The target was a transposase family protein from Limosilactobacillus reuteri, or possibly a single domain of it. The site addressed by the binder, a 68-residue miniprotein, consisted mostly of loops.

Target sequence: MDNDTRTLLNLTDPHLNFPHHWLKYKTIKKVRLAQISCTLSYTPRACPNCGVINRGQILKYGFYQAKHKYGQFRAQPLMLLVKTQRFQCPDCHTTFNATSYLF

Starting binder sequence: SNRLEEFNRKHAKYKHDPEVQQYAKKRLGLTPEEVVNGDLKELARRAGKSEAEVMEIMMEFFEAADNQ

The two are predicted to dock like this:
């Protein structure tokens, strides 16, 4: 995704990464839908479930595929398909997802 | 440097970050709105803790965040 498109769509979270072929169109129930694919990942600073500070013990734990309605693209509904990094906290034995201020 | 001034600078830097808001909610019982809009005195009042306690808890996150 070029910088102008990223700015226009307000996709400003630097933890979002876009693959080379990030845009596709699908028709669902006779409605044409724009889909943008990206990955949301970062190193968490703390566990949101127990509050422990991450000192290297919080591990990546697969991905969760999230879908977010994100306005329109060329007058068509836009869906973000966000491959969201999951994490495991060894201190409280729970899992949690990466988050973004955009959605 | 003044410890309160350091807190205020770090708070201004991080208060909109979802991670600090989640941390403050978990450790202090503060809402995101309280974290964004409050100074140290208001945060302590809302958390039911001393200013020193709130500063210590929040500075632990801020210092770890700065070192990443």
């Amino acid at each position: 995704m070029d910088n102008d498109t990223r700015t226009l769509l307000n996709l400003t979270d630097p933890h979002l990464n876009f693959p080379h072929h990030w845009l596709k169109y699908k028709t669902i129930k006779k409605v044409r839908l724009a889909q943008i694919s990206c990955t949301l990942s970062y190193t968490p600073r703390a566990c949101p479930n127990c509050g422990v500070i991450n000192r290297g013990q919080i591990l990546k734990y697969g991905f969760y595929q999230a879908k977010h309605k994100y306005g329109q693209f060329r007058a068509q509904p836009l869906m973000l398909l966000v491959k969201t990094q999951r994490f495991q906290c060894p201190d409280c034995h729970t899992t949690f997802n990466a988050t973004s201020y955009l959605f | 440097s003044n410890r309160l001034e350091e807190f205020n600078r770090k708070h201004a830097k991080y208060k909109h970050d979802p991670e600090v808001q989640q941390y403050a909610k978990k450790r202090l019982g503060l809402t995101p709105e309280e974290v964004v809009n409050g100074d140290l005195k208001e945060l302590a009042r809302r958390a039911g803790k001393s200013e020193a306690e709130v500063m210590e808890i929040m500075m632990e996150f801020f210092e770890a965040a700065d070192n990443q």

All structures and all gains or losses in binding described here were computational predictions, with no measurement to confirm them.

At the start, the binder's Asp17 and Glu19 formed salt bridges with target Arg45, while its Phe61, Ala65 and Gln68 lay against that same arginine. The binder's second and fifth helices also reached along the target from Ala46 to Arg55. Each round altered the running best, initially this starting design.

## Round 1: positions 26 and 64

Binder lysine 26 was changed to arginine, and alanine 64 to glutamate. Lys26 had touched target Asn49 and Cys50 and hydrogen-bonded to the Asn49 backbone, while Ala64 had only grazed target Ile53.

In summary, the pair was a predicted setback, and the starting design stayed. The variant could not be placed reliably on the target, so no contacts explained the result, although a charge beside the hydrophobic Ile53 may have been unfavorable.

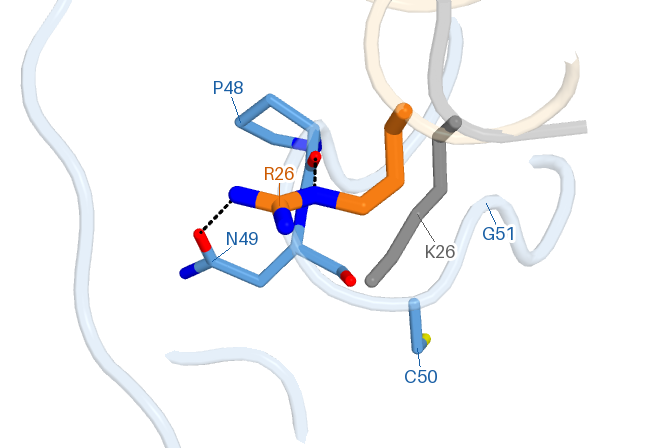
Lysine 26 to arginine, with the old side chain in gray, the new one in orange, and target Pro48, Asn49, Cys50 and Gly51 in blue. Only one of the repeated predictions is pictured each time, with dashes for its possible hydrogen bonds; the text goes by what most predictions agree on, which may be fewer bonds.

## Round 2: position 26

Lysine 26 to arginine was tried alone, again replacing the binder's contact with target Asn49 and Cys50. If this substitution was introduced, binding was predicted to improve, and the variant became the running best.

Arg26 rested on target Pro48 and hydrogen-bonded to Asn49. Binder Pro18 gained contact with target Thr99 and Ser100, and binder Glu19 with target Tyr42. Meanwhile, binder Tyr23 and Phe61 left target Ile53, and binder Glu60 lost its salt bridge to target Arg55. The benefit may therefore have come from a resettling of the whole interface. The comparison also implicated Glu64 in the previous setback.

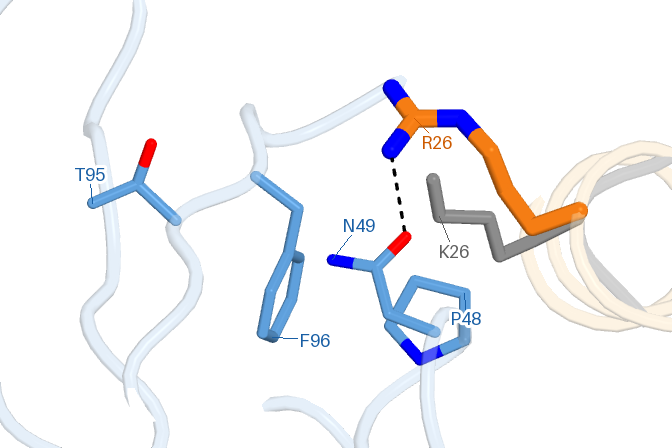
Lysine 26 to arginine, with the old binder laid onto the new pose, near target Pro48, Asn49, Thr95 and Phe96.

## Round 3: position 21

Binder glutamine 21, which had no consistent contact with the target, was changed to leucine. Once this substitution was made, the modelled interaction was strengthened, and Leu21 was kept.

The leucine had no lasting target contact either, so the interface offered no explanation. Leucine favors helices and may have steadied the second one.

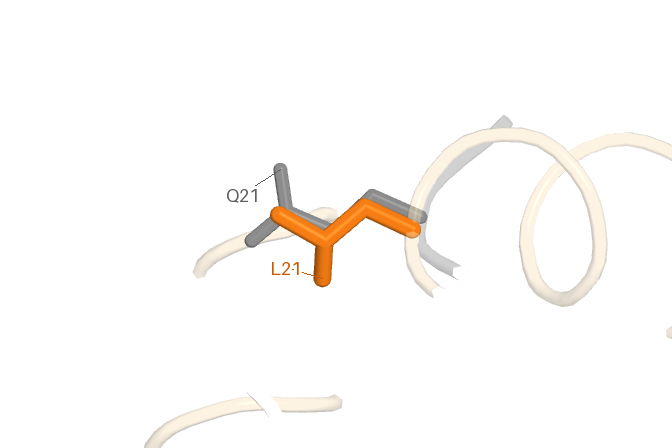
Glutamine 21 to leucine, with no target residue near enough to be drawn.

## Round 4: position 60

Glutamate 60, which lay against target Ile53 from the binder's fifth helix, was changed to proline. The binder with this substitution was predicted to outbind the running best and replaced it.

Pro60 touched the same isoleucine. A nonpolar ring plausibly suited that hydrophobic neighbor better than a carboxylate did, even though proline often disturbs a helix.

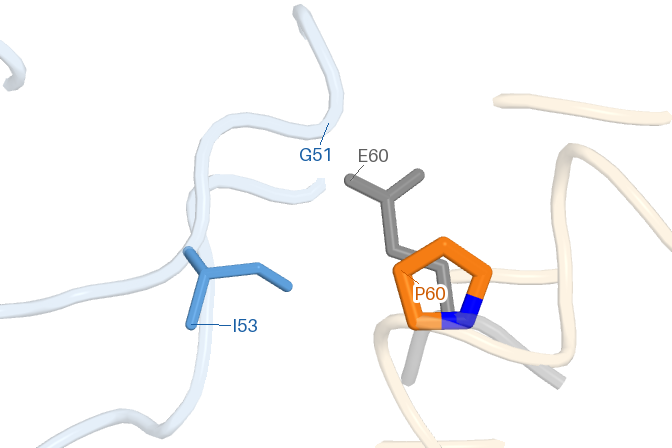
Glutamate 60 to proline, beside target Gly51 and Ile53.

## Round 5: position 65

Alanine 65, in the binder's fifth helix and in contact with target Arg45, was changed to isoleucine. Compared with the running best, this produced much looser predicted binding and was discarded.

Ile65 still met Arg45, but binder Tyr23 parted from target Ala46, binder Arg27 parted from target Gly51, and binder Arg26 lost its hydrogen bond to target Asn49. The bulkier, branched side chain may have levered the second helix away from the loop.

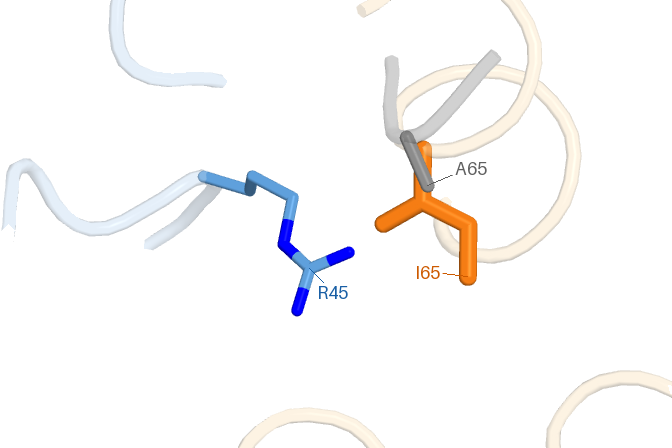
Alanine 65 to isoleucine, beside target Arg45.

## Round 6: position 22

Glutamine 22, in the binder's second helix, was changed to phenylalanine. It had touched target Pro48 and Thr99 and hydrogen-bonded to the backbone of Asn97. The computed verdict was a setback, so Gln22 stayed.

Phe22 kept the packing but lost the hydrogen bond. An aromatic ring can cover a similar surface, but it probably could not make up for an amide that satisfied a polar backbone group.

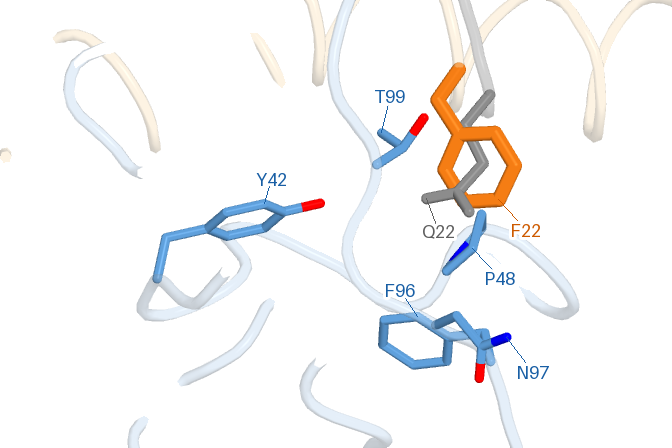
Glutamine 22 to phenylalanine, among target Tyr42, Pro48, Phe96, Asn97 and Thr99.

## Round 7: positions 18 and 22

Binder proline 18 was changed to histidine, and glutamine 22 to asparagine. Pro18, early in the second helix, had rested on target Thr99, Ser100 and Tyr101, while Gln22 had reached target Pro48, Asn97 and Thr99. If both were introduced, binding was expected to weaken greatly, so neither was kept.

No dependable bound arrangement emerged. Histidine may have fitted poorly, or asparagine may have been too short to reach Asn97, but the pairing left these causes unresolved.

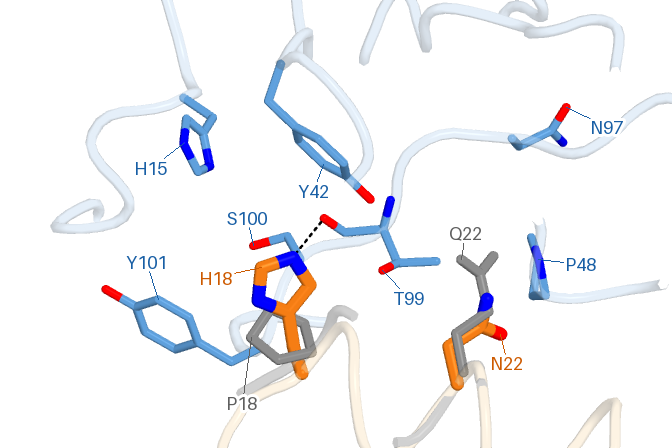
Proline 18 to histidine and glutamine 22 to asparagine, with target residues including Pro48, Asn97, Thr99, Ser100 and Tyr101.

## Round 8: position 65

Binder alanine 65, next to target Arg45, was changed to glutamate. Once this was done, the predicted interaction was severely undermined, and the alanine was retained.

Glu65 touched Arg45 and formed a salt bridge with it, yet binder Pro60 lost target Ile53. Together with the isoleucine result, this suggested that there was little room at position 65, even for a complementary charge.

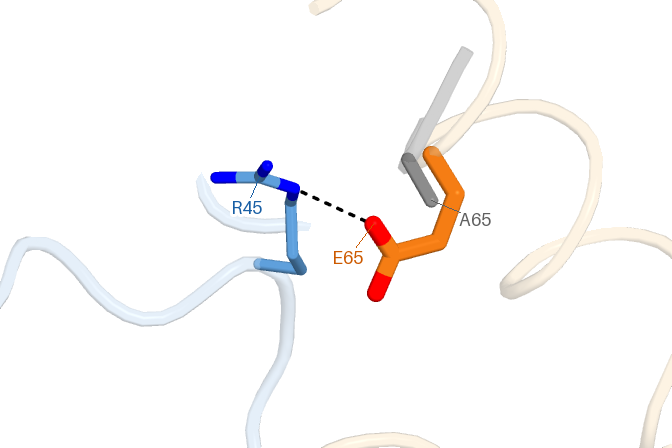
Alanine 65 to glutamate, beside target Arg45.

## Round 9: positions 60 and 61

Binder proline 60 was changed to glycine, and phenylalanine 61 to methionine. The proline had contacted target Ile53, and the phenylalanine target Arg45 and Ala46. This binder underperformed the running best in the prediction and was set aside.

Gly60 only brushed Ile53, and Met61 kept Arg45 but not Ala46. Thinner packing was a likely cause, though neither substitution could be blamed individually.

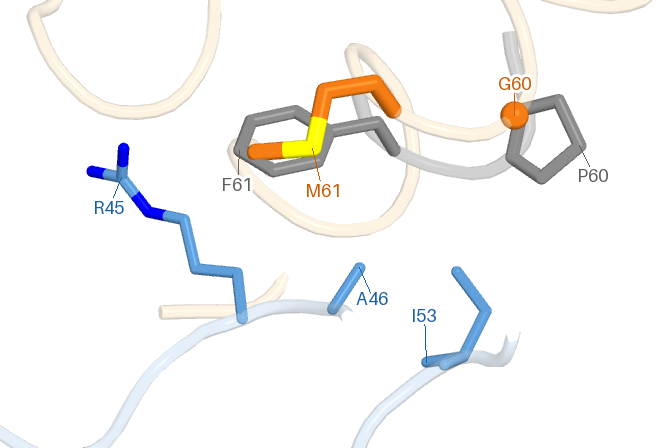
Proline 60 to glycine and phenylalanine 61 to methionine, near target Arg45, Ala46 and Ile53.

## Round 10: position 18

Binder proline 18, seated against target Thr99, Ser100 and Tyr101, was changed to phenylalanine. Relative to the running best, the substitution gave far looser computed binding and was dropped.

Phe18 touched the same residues, but binder Gln22 lost its hydrogen bond to the target's Asn97 backbone. The larger ring may have propped the helix away, disturbing a bond one turn along.

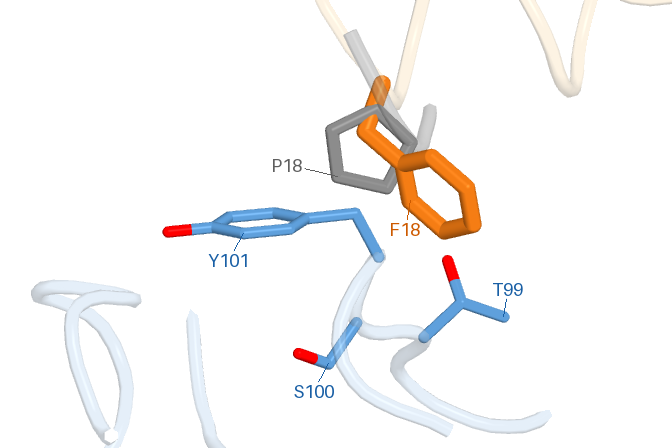
Proline 18 to phenylalanine, against target Thr99, Ser100 and Tyr101.

## Round 11: positions 61 and 68

Binder phenylalanine 61 was changed to glutamate, and the terminal glutamine 68 to threonine. Both had contacted target Arg45, and Phe61 also target Ala46. The prediction amounted to a large setback, and the running best stood.

The variant had no trustworthy placement on the target. Losing the aromatic surface against Arg45 may have mattered, but its effect could not be separated from that of shortening residue 68.

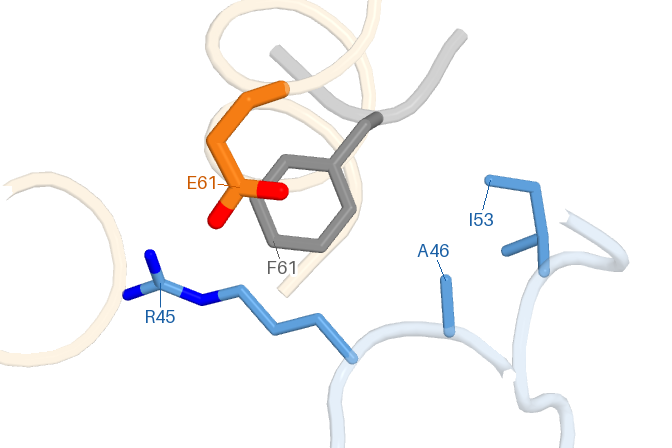
Phenylalanine 61 to glutamate, near target Arg45, Ala46 and Ile53.

## Round 12: position 17

Aspartate 17, a binder loop residue salt-bridged to target Arg45, was changed to tyrosine. With this substitution introduced, binding was predicted to weaken sharply, so Asp17 remained.

The modelled complex was too uncertain to show new contacts. A neutral tyrosine could not have preserved the salt bridge, which suggested that the charge pair helped anchor the binder, although added bulk may also have hurt.

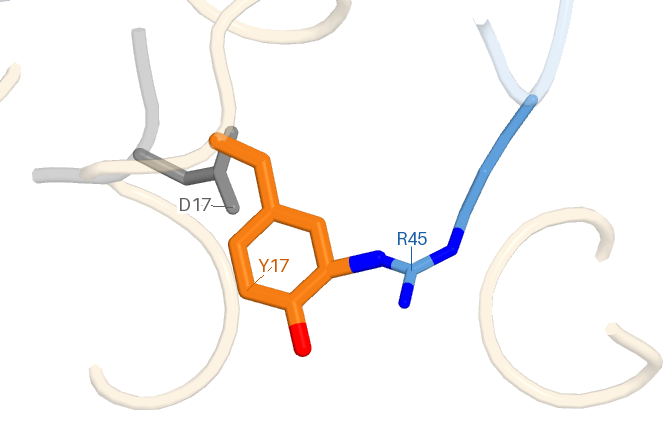
Aspartate 17 to tyrosine, beside target Arg45.

## Round 13: position 18

Binder proline 18 was changed to leucine at its contact with target Thr99, Ser100 and Tyr101. Once leucine was in place, the computed interaction was badly undermined, and the substitution was rejected.

No reliable binding position was found. Hydrophobic character apparently was not enough here, and proline's compact shape or its restraint of the backbone may have been what mattered.

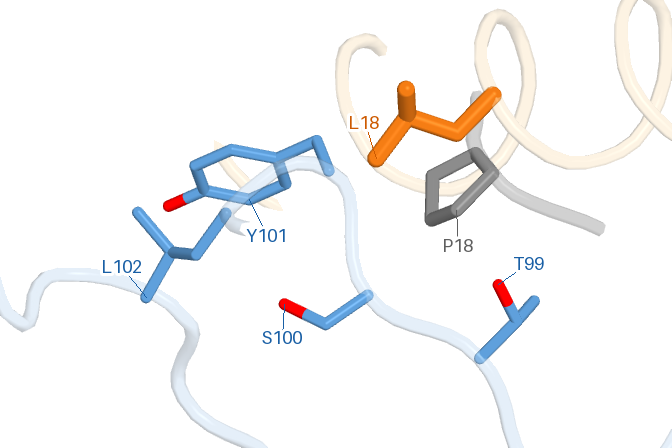
Proline 18 to leucine, with the variant laid onto the earlier design's pose, near target Thr99, Ser100, Tyr101 and Leu102.

## Round 14: positions 18 and 61

Binder proline 18 was changed to tyrosine, and phenylalanine 61 to tryptophan. The former had touched target Thr99 through Tyr101, the latter target Arg45 and Ala46. This binder was predicted to fall far short of the running best and was not carried forward.

Its position on the target was unresolved. The result fitted the earlier losses on replacing Pro18, though the tryptophan could also have contributed.

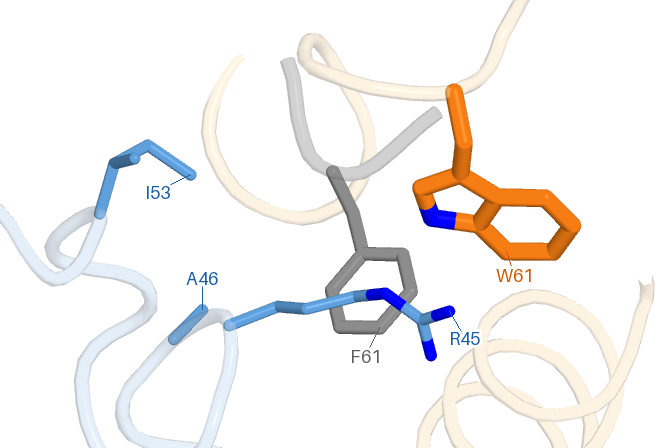
Phenylalanine 61 to tryptophan, with the variant laid onto the earlier design's pose, near target Arg45, Ala46 and Ile53.

## Round 15: positions 61 and 65

Binder phenylalanine 61 was changed to tryptophan, and alanine 65 to tyrosine. Both had bordered target Arg45, with Phe61 also reaching target Ala46. Against the running best, the pair produced much looser modelled binding and was discarded.

Both new rings met Arg45, but Trp61 lacked the Ala46 contact, and binder Gln68 no longer lay against the arginine. Enlarging two side chains one helical turn apart probably crowded this region.

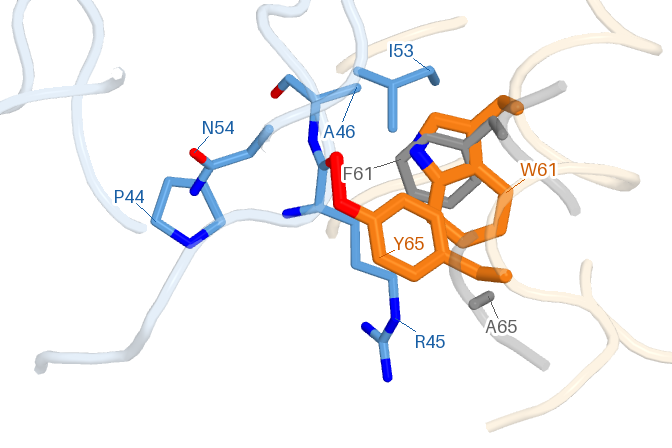
Phenylalanine 61 to tryptophan and alanine 65 to tyrosine, near target Pro44, Arg45, Ala46, Ile53 and Asn54.

## Round 16: positions 20 and 26

In the binder's second helix, valine 20 was changed to leucine, and arginine 26 to leucine. Val20 had no persistent target contact, while Arg26 had touched target Pro48 and hydrogen-bonded to Asn49. Overall, the pair was a predicted improvement and gave the new running best.

Leu26 stayed on Pro48 without the hydrogen bond, Leu20 found no regular partner on the target, and binder Phe61 lost target Ala46. These contacts did not explain the gain. Leucine may have suited the nonpolar proline ring or stabilized the helix, but neither substitution was tested alone.

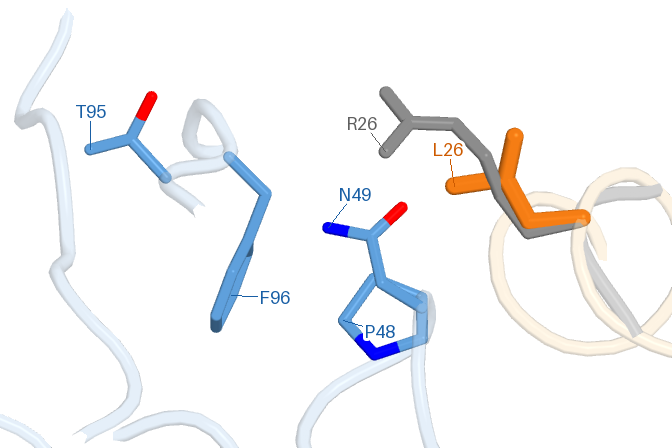
Arginine 26 to leucine, near target Pro48, Asn49, Thr95 and Phe96.

## Round 17: position 61

Binder phenylalanine 61, now touching only target Arg45, was changed to asparagine. If this substitution was introduced, binding was expected to become much weaker, so Phe61 stayed.

Asn61 hydrogen-bonded to Arg45 in place of the earlier packing, and binder Pro60 lost target Ile53. A small polar group apparently could not replace the broad surface of the ring.

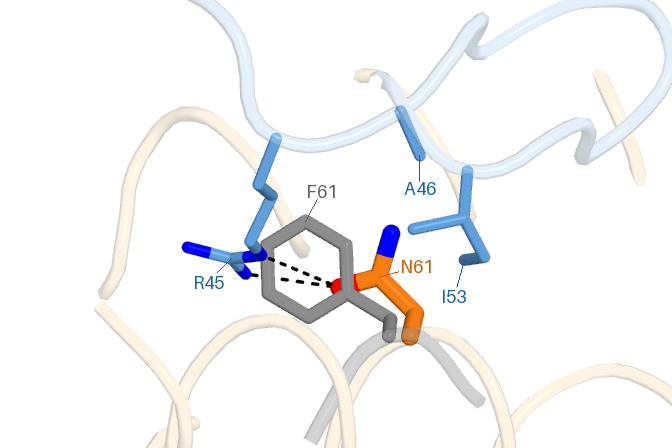
Phenylalanine 61 to asparagine, near target Arg45, Ala46 and Ile53.

## The final design and the target's preferences

The overall best design came from round 16 and was predicted to bind far better than the start. Relative to that start, it carried valine 20 to leucine, glutamine 21 to leucine, lysine 26 to leucine (by way of arginine) and glutamate 60 to proline.

Final binder sequence: SNRLEEFNRKHAKYKHDPELLQYAKLRLGLTPEEVVNGDLKELARRAGKSEAEVMEIMMPFFEAADNQ

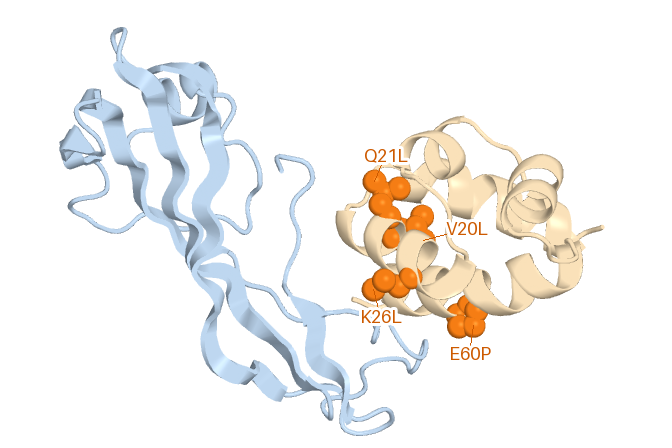
The whole final complex, with the target in pale blue, the binder in pale orange, and side chains that differ from the start as orange spheres.

The predictions favored a binder that surrounded target Arg45. In the confidently modelled final interface, binder Asp17 and Glu19 supplied salt bridges, Phe61 an aromatic surface, Ala65 a small neighbor, and Gln68 a hydrogen bond. Glu19 and Gln68 also bonded to the target backbone, at Arg45 and Thr43 respectively.

Along the binder's second helix, they favored a compact Pro18 against target Thr99 through Tyr101, and the Gln22 amide reaching the backbone of target Asn97. Binder Tyr23, Leu26 and Arg27 covered the loop around target Pro48, although positions 23 and 27 were never varied. Leucines at 20 and 21 were carried without steady target contact. Beside target Ile53, the small nonpolar Pro60 and Ala64 of the binder were preferred to glutamate.

The predictions argued against enlarging binder residues 18 or 65, and against giving up the charge at 17, the amide at 22 or the phenyl ring at 61. Even a new salt bridge or hydrogen bond to target Arg45 came with much weaker predicted binding when packing elsewhere was lost.